Scientist: The target is prefoldin subunit beta, a chaperone subunit from a Candidatus Aenigmatarchaeota archaeon, and the binder is a nanobody, numbered sequentially along its chain.

Target: MSELENLIGHLQMQNQQLQSLMMQKQTLMMQSKEIEKALEHVELATDDIYRSVGPILIKTSASDVKSQLEEEKEELDIKIKTLESQEKRLKDKLKENQEKIQNMMPAGQGG

Starting nanobody: DVQLVESGGGLVQAGGSLGLSCAASGTTFSNSIVGWYRQAPGKQREMVATSLATNLANYADSAKGRFTISRDNAKNTVYLQMNSLKPEDTAVYYCNYRSYSGGRLLADYWGQGTQVTVSS

Here is the predicted structure of the unmutated complex.
Amino acid sequence: MSELENLIGHLQMQNQQLQSLMMQKQTLMMQSKEIEKALEHVELATDDIYRSVGPILIKTSASDVKSQLEEEKEELDIKIKTLESQEKRLKDKLKENQEKIQNMMPAGQGG
Amino acid sequence: DVQLVESGGGLVQAGGSLGLSCAASGTTFSNSIVGWYRQAPGKQREMVATSLATNLANYADSAKGRFTISRDNAKNTVYLQMNSLKPEDTAVYYCNYRSYSGGRLLADYWGQGTQVTVSS
Repeated sequence: MSELENLIGHLQMQNQQLQSLMMQKQTLMMQSKEIEKALEHVELATDDIYRSVGPILIKTSASDVKSQLEEEKEELDIKIKTLESQEKRLKDKLKENQEKIQNMMPAGQGG
Repeated sequence: DVQLVESGGGLVQAGGSLGLSCAASGTTFSNSIVGWYRQAPGKQREMVATSLATNLANYADSAKGRFTISRDNAKNTVYLQMNSLKPEDTAVYYCNYRSYSGGRLLADYWGQGTQVTVSS
């Protein structure tokens, strides 16, 4: 009764947390892919590159942009790996709690 | 297939401004190099500006400080804002799309061009 209600509440909260993590991960993965493609394009450049920062246009070099993009991608990839670890742990806990709820509901044990 | 349609050309007095746009169909600009080239009578086609990514661009020496390229990947459109125009900017302006994978050119498409005429 009270224990079952607590488990159902935990499951609902964990599902919300999982959806939030998955959305964050997808956003970072898209940004990392965009940086990877920009790096490919920068490798094709032969002269100075201009970088836009709001209304400001900054003259830069292909090597400097490459270094900056590589650092940005590395930071994103680290965050993605952290989110993947958190996602796995949360999925495991969800599975664990779902099994506990099933075991507390004998009528649902047939499956 | 891919089609690129330029617009915004016309007649303008020296010192004036003009904005060009190029809309694409049959492809997406995301993850591609898109740019503007021009060809004046009796001259070879030359690069004016290329967008390497949303916030990264190359410019020809003749365009630096006067022209600005920008892109809107959601609208599949690339723009060229031209300020402080000079008679030597008179040319047909062409939109170009190029895509690469692993450093290899996969696609290279051109628009039909739009005429820009700058009177003295």

Where is the site?

Colleague: It spans a target helix carrying K37, E40 and H41, a loop around D48, and a strand containing Y50 and S52. Every structure here, and every gain, loss or tie, is a computational estimate rather than a measurement.

Scientist: Briefly: L to I at position 56 with Y to F at 59, both in CDR2, and binding?

Colleague: Predicted binding suffers, so the starting design remains the incumbent. Binder L56 packs against target I49, R51 and V65, whereas isoleucine meets L69 instead. F59 keeps target Y50 and adds L57. Isoleucine's earlier branching may fit poorly, though this mutant cannot separate the mutations.

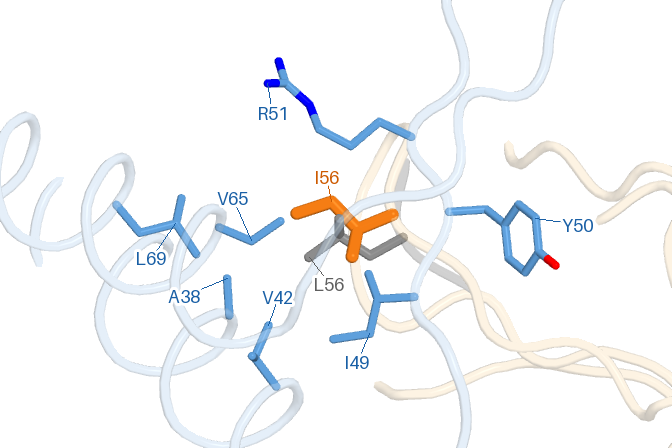
L to I at 56 near target I49, R51, V65 and L69, with the old side chain gray, the new orange and target residues blue. These views use one predicted model apiece and draw its polar contacts as dashes; some don't hold up in repeat predictions, and the text doesn't count them.

Scientist: Does S to R at 30 with S to A at 32, in CDR1, compromise recognition?

Colleague: No, predicted recognition improves, and both are kept. Binder S30 has no stable contact, but the long, positive arginine lies against target M30 and E34 and forms a salt bridge with E34. Position 32 only grazes target H41 either way, so arginine is the likelier contributor.

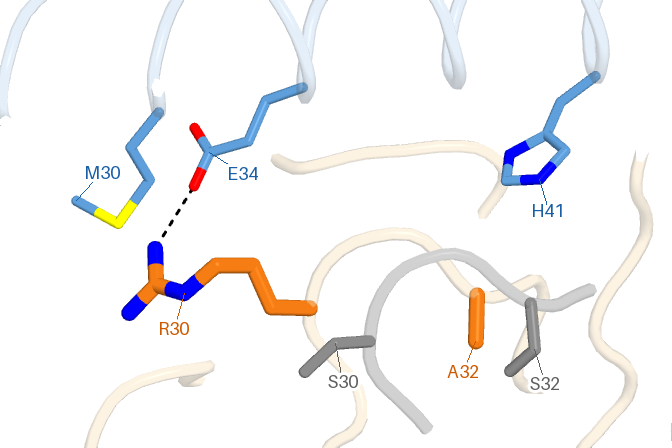
S to R at 30 and S to A at 32, with target M30, E34 and H41.

Scientist: True or false: N to T at 58, in CDR2, weakens binding.

Colleague: False, modelled binding strengthens, making this the incumbent. The binder trades a hydrogen bond to target D48's backbone for packing against D47 and I49. Threonine's compact, methyl-bearing side chain probably suits that loop better.

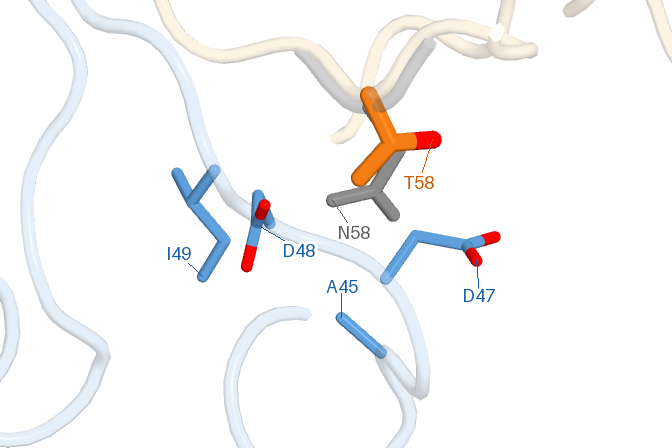
N to T at 58, with target D47, D48 and I49.

Scientist: With N to Q at 55 and A to R at 57, is the mutant stronger or weaker than the incumbent?

Colleague: Far weaker, by prediction. Both binder positions keep their backbone hydrogen bonds, to target S52 and Y50 respectively. Binder R57 gains contact with target L57, but Q55 no longer nestles against S52, and binder T58 loses target I49. Longer side chains may disturb this close strand pairing.

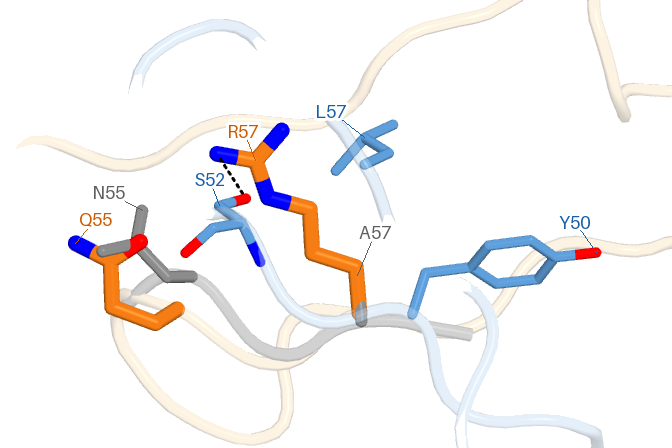
N to Q at 55 and A to R at 57, with target Y50, S52 and L57.

Scientist: Is Y to F at 59, alone, better than the incumbent?

Colleague: No, they are computed to be on par, and tyrosine stays. Either ring rests against target Y50 and L57, so the hydroxyl seems dispensable. That points to isoleucine as the first mutant's problem.

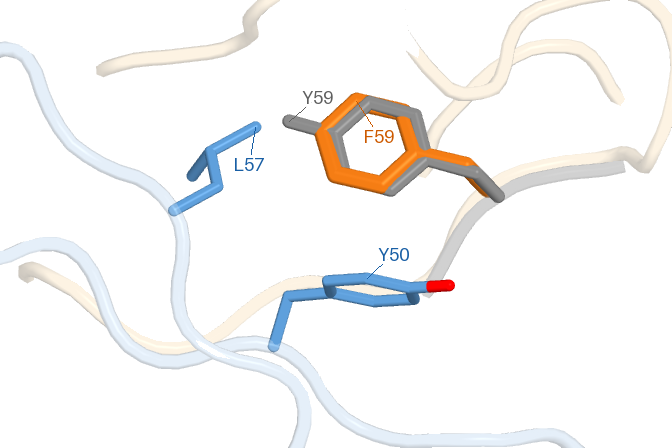
Y to F at 59, with target Y50 and L57.

Scientist: What does Y to D at 100, in CDR3, do to binding?

Colleague: It impairs it in the model. Binder Y100 packs against target L44 and makes a backbone hydrogen bond with K37. Aspartate swaps these for a salt bridge with K37, but sits near the likewise negative E40. Binder T58 also loses target D47, and framework K64 its salt bridge with target D48. The new charge pair apparently cannot compensate.

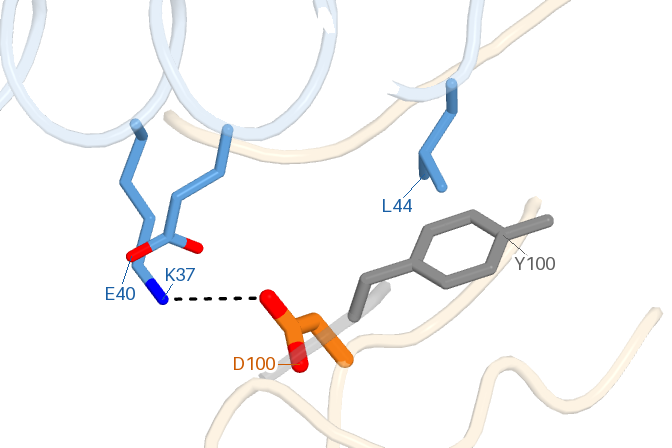
Y to D at 100, with target K37, E40 and L44.

Scientist: Does S to D at 101 compromise recognition?

Colleague: No, predicted recognition is unaffected, and serine stays. The binder loses a backbone hydrogen bond with target E40 and puts a negative charge near it. Those contacts don't explain the tolerance.

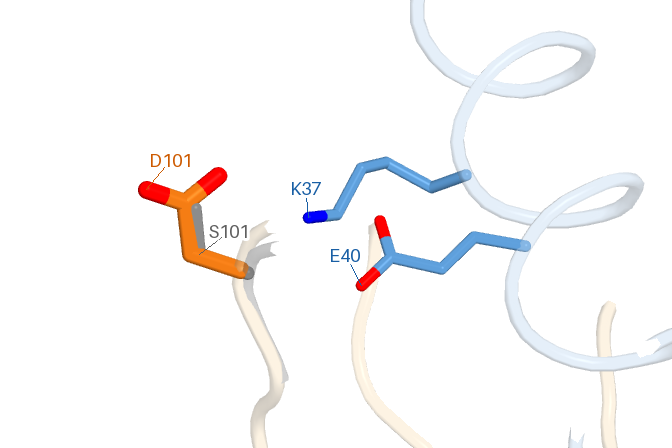
S to D at 101, with target K37 and E40.

Scientist: True or false: R to W at 30 with L to S at 52 makes a weaker binder.

Colleague: True, it is predicted to be much weaker, with no reliable docking arrangement. Tryptophan cannot supply R30's salt bridge to target E34, and serine lacks the nonpolar bulk that binder L52, in CDR2, sets against target H41 and I49. Either loss could be responsible.

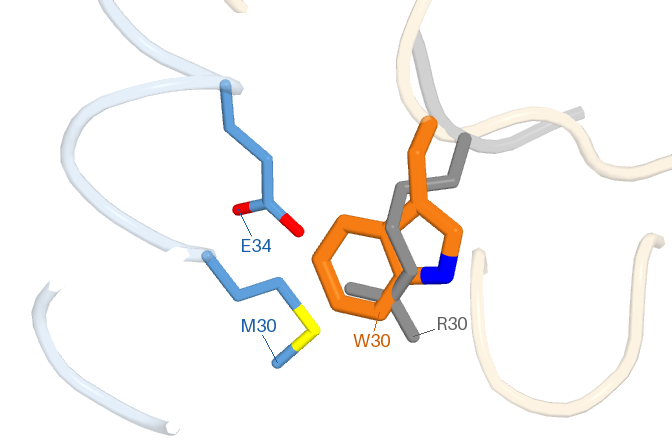
R to W at 30, overlaid on the earlier design's pose, with target M30 and E34.

Scientist: Stronger or weaker: I to P at 33 with Y to H at 59?

Colleague: Much weaker in the prediction, which cannot place the binder with confidence. In the incumbent, CDR1's I33 leans on target H41, and Y59 on target Y50 and L57. Proline constrains the backbone and histidine is a smaller, more polar ring, but their effects are inseparable here.

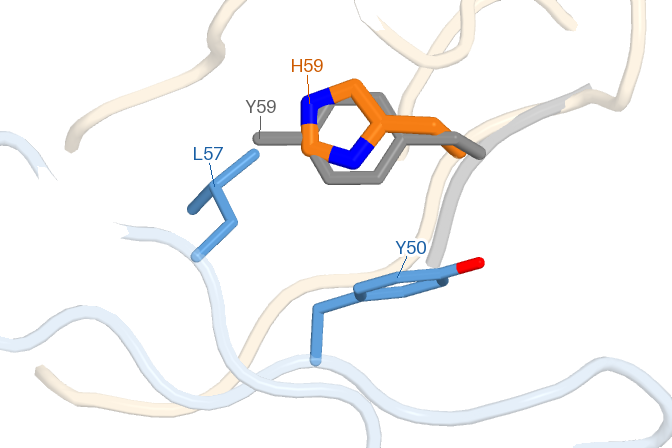
Y to H at 59, overlaid on the earlier design's pose, with target Y50 and L57.

Scientist: Does G to H at 102, in CDR3, beat the incumbent?

Colleague: No, expected binding is comparable, so glycine stays. Its backbone hydrogen bond with target E40 gives way to a glancing contact, suggesting that this bond is not essential.

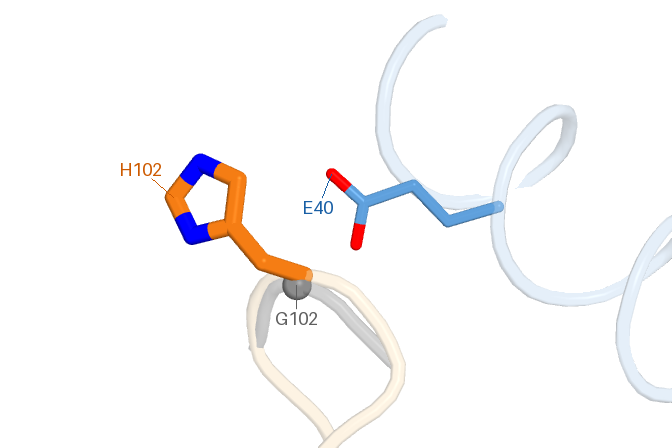
G to H at 102, with target E40.

Scientist: Briefly, how do R to L at 30 and I to T at 33 affect binding?

Colleague: They reduce predicted binding. Binder L30 still touches target E34 but loses the salt bridge and M30. The smaller T33 still meets target H41, while binder K64 loses target Y50. The missing charge is a plausible cause, though threonine may contribute.

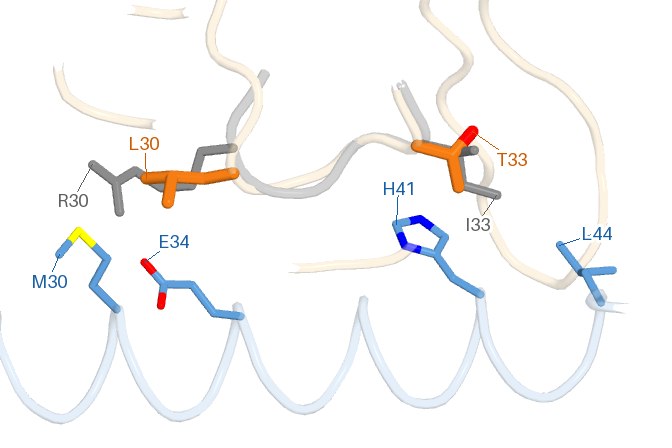
R to L at 30 and I to T at 33, with target M30, E34 and H41.

Scientist: Is recognition compromised by L to N at 52 with L to A at 56?

Colleague: Yes, severely in the model, and no trustworthy pose emerges. The incumbent's L52 covers target H41 and I49, and its L56 covers R51 and V65. Making one polar and the other small probably strips away central hydrophobic packing.

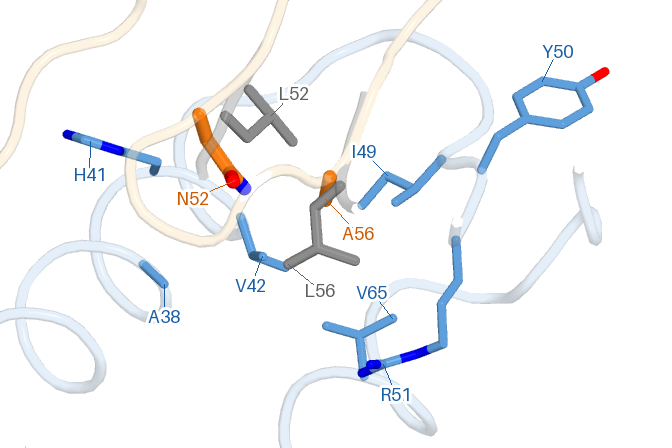
L to N at 52 and L to A at 56, overlaid on the earlier design's pose, with target H41, I49, R51 and V65.

Scientist: True or false: N to G at 31 with A to H at 53 weakens the binder.

Colleague: False, it is predicted to bind more strongly and becomes the incumbent. In CDR1, N31 packs against target E34 and K37, while glycine only brushes them and H41. In CDR2, A53 touches target A38, and histidine reaches E34 as well. Glycine may make room for the larger ring, but neither mutation is isolated.

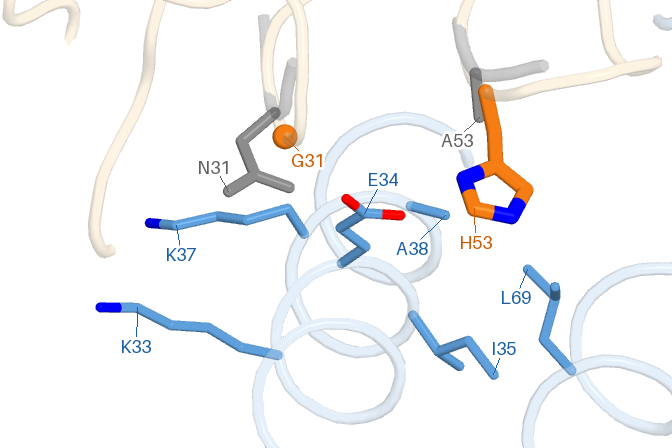
N to G at 31 and A to H at 53, with target E34, K37 and A38.

Scientist: Which describes N to Y at 55 with G to L at 102, stronger or weaker?

Colleague: Weaker, as computed. Binder Y55 keeps the backbone pairing with target S52 and exchanges packing there for R51, Q68 and E72, hydrogen bonding to E72. Binder L102 retains the backbone bond with target E40. These added contacts leave the decline unexplained.

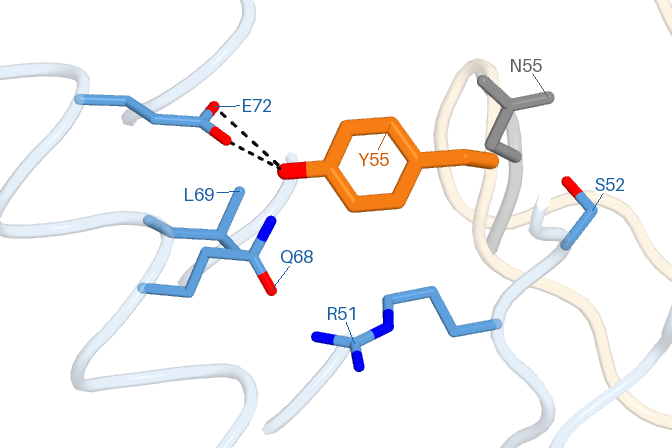
N to Y at 55, with target R51, S52, Q68 and E72.

Scientist: Is N to Y at 55 with T to K at 58 an improvement?

Colleague: No, it is predicted to bind far more poorly, without a dependable pose. Binder N55 fits against target S52, and T58 against D47 and I49. Since Y55 still docks in the previous mutant, the long lysine may be disruptive despite the acidic residues nearby.

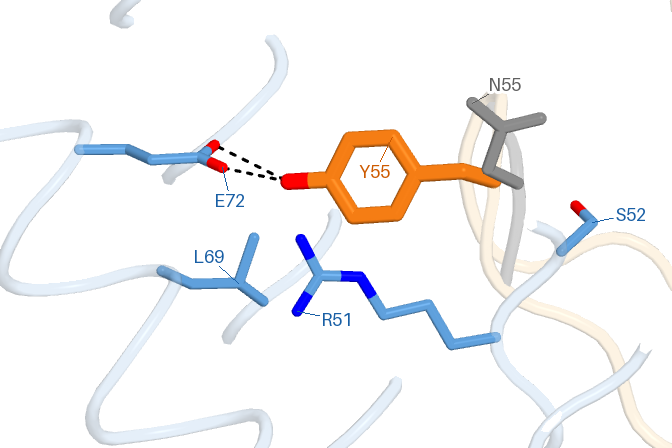
N to Y at 55, with target R51, S52 and E72.

Scientist: And S to D at 101 in the present incumbent?

Colleague: It has no real effect on predicted binding and is not kept. Here binder S101 only skims target K37 and E40. Aspartate forms a salt bridge with K37 but approaches E40, so attraction and repulsion may cancel.

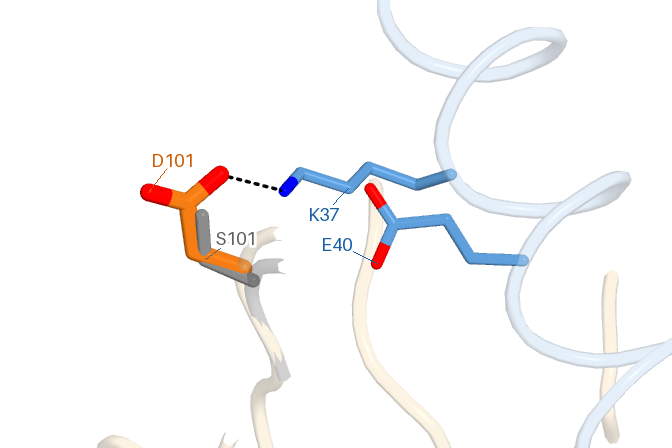
S to D at 101, with target K37 and E40.

Scientist: Does combining Y to F at 59 with S to D at 101 compromise recognition?

Colleague: No, modelled recognition barely shifts, and the incumbent stays. Binder F59 preserves the packing with target Y50 and L57, while D101 again lies between an attractive K37 and a repulsive E40.

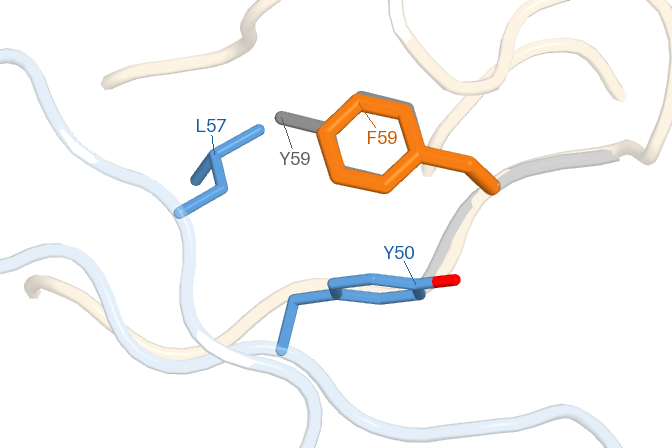
Y to F at 59, with target Y50 and L57.

Scientist: Which design is best overall?

Colleague: The one carrying R30, G31, A32, H53 and T58. It has a confidently modelled interface and is predicted to bind far better than the start.

Final nanobody: DVQLVESGGGLVQAGGSLGLSCAASGTTFRGAIVGWYRQAPGKQREMVATSLHTNLATYADSAKGRFTISRDNAKNTVYLQMNSLKPEDTAVYYCNYRSYSGGRLLADYWGQGTQVTVSS

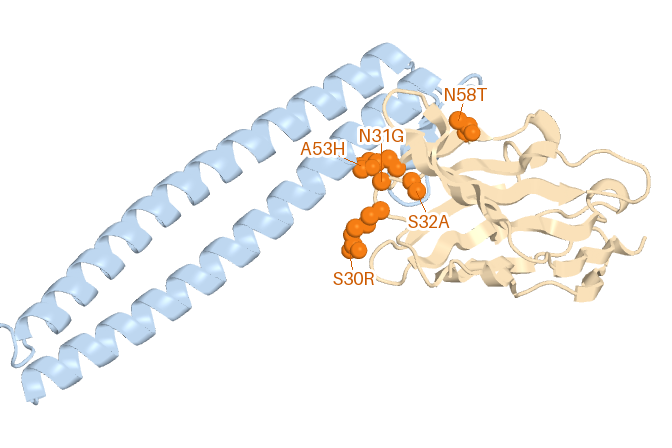
The final complex, target pale blue and binder pale orange, with side chains that differ from the start as orange spheres.

Scientist: What does this target want from a binder?

Colleague: Along the target helix, the predictions favor binder R30 pairing with E34, H53 against E34 and A38 alongside a small residue at 31, nonpolar I33 and L52 on H41, and aromatic Y100 on L44. Along the loop and strand, they favor leucine at binder position 56, compact N55, A57 and T58, and tyrosine or phenylalanine at 59, with framework K64 meeting target D48. Binder positions 101 and 102 tolerate some change.

They disfavor aspartate at 100 and, on evidence from paired mutations, losing the charge at 30, replacing the leucines at 52 and 56, or crowding 55, 57 and 58 with larger side chains.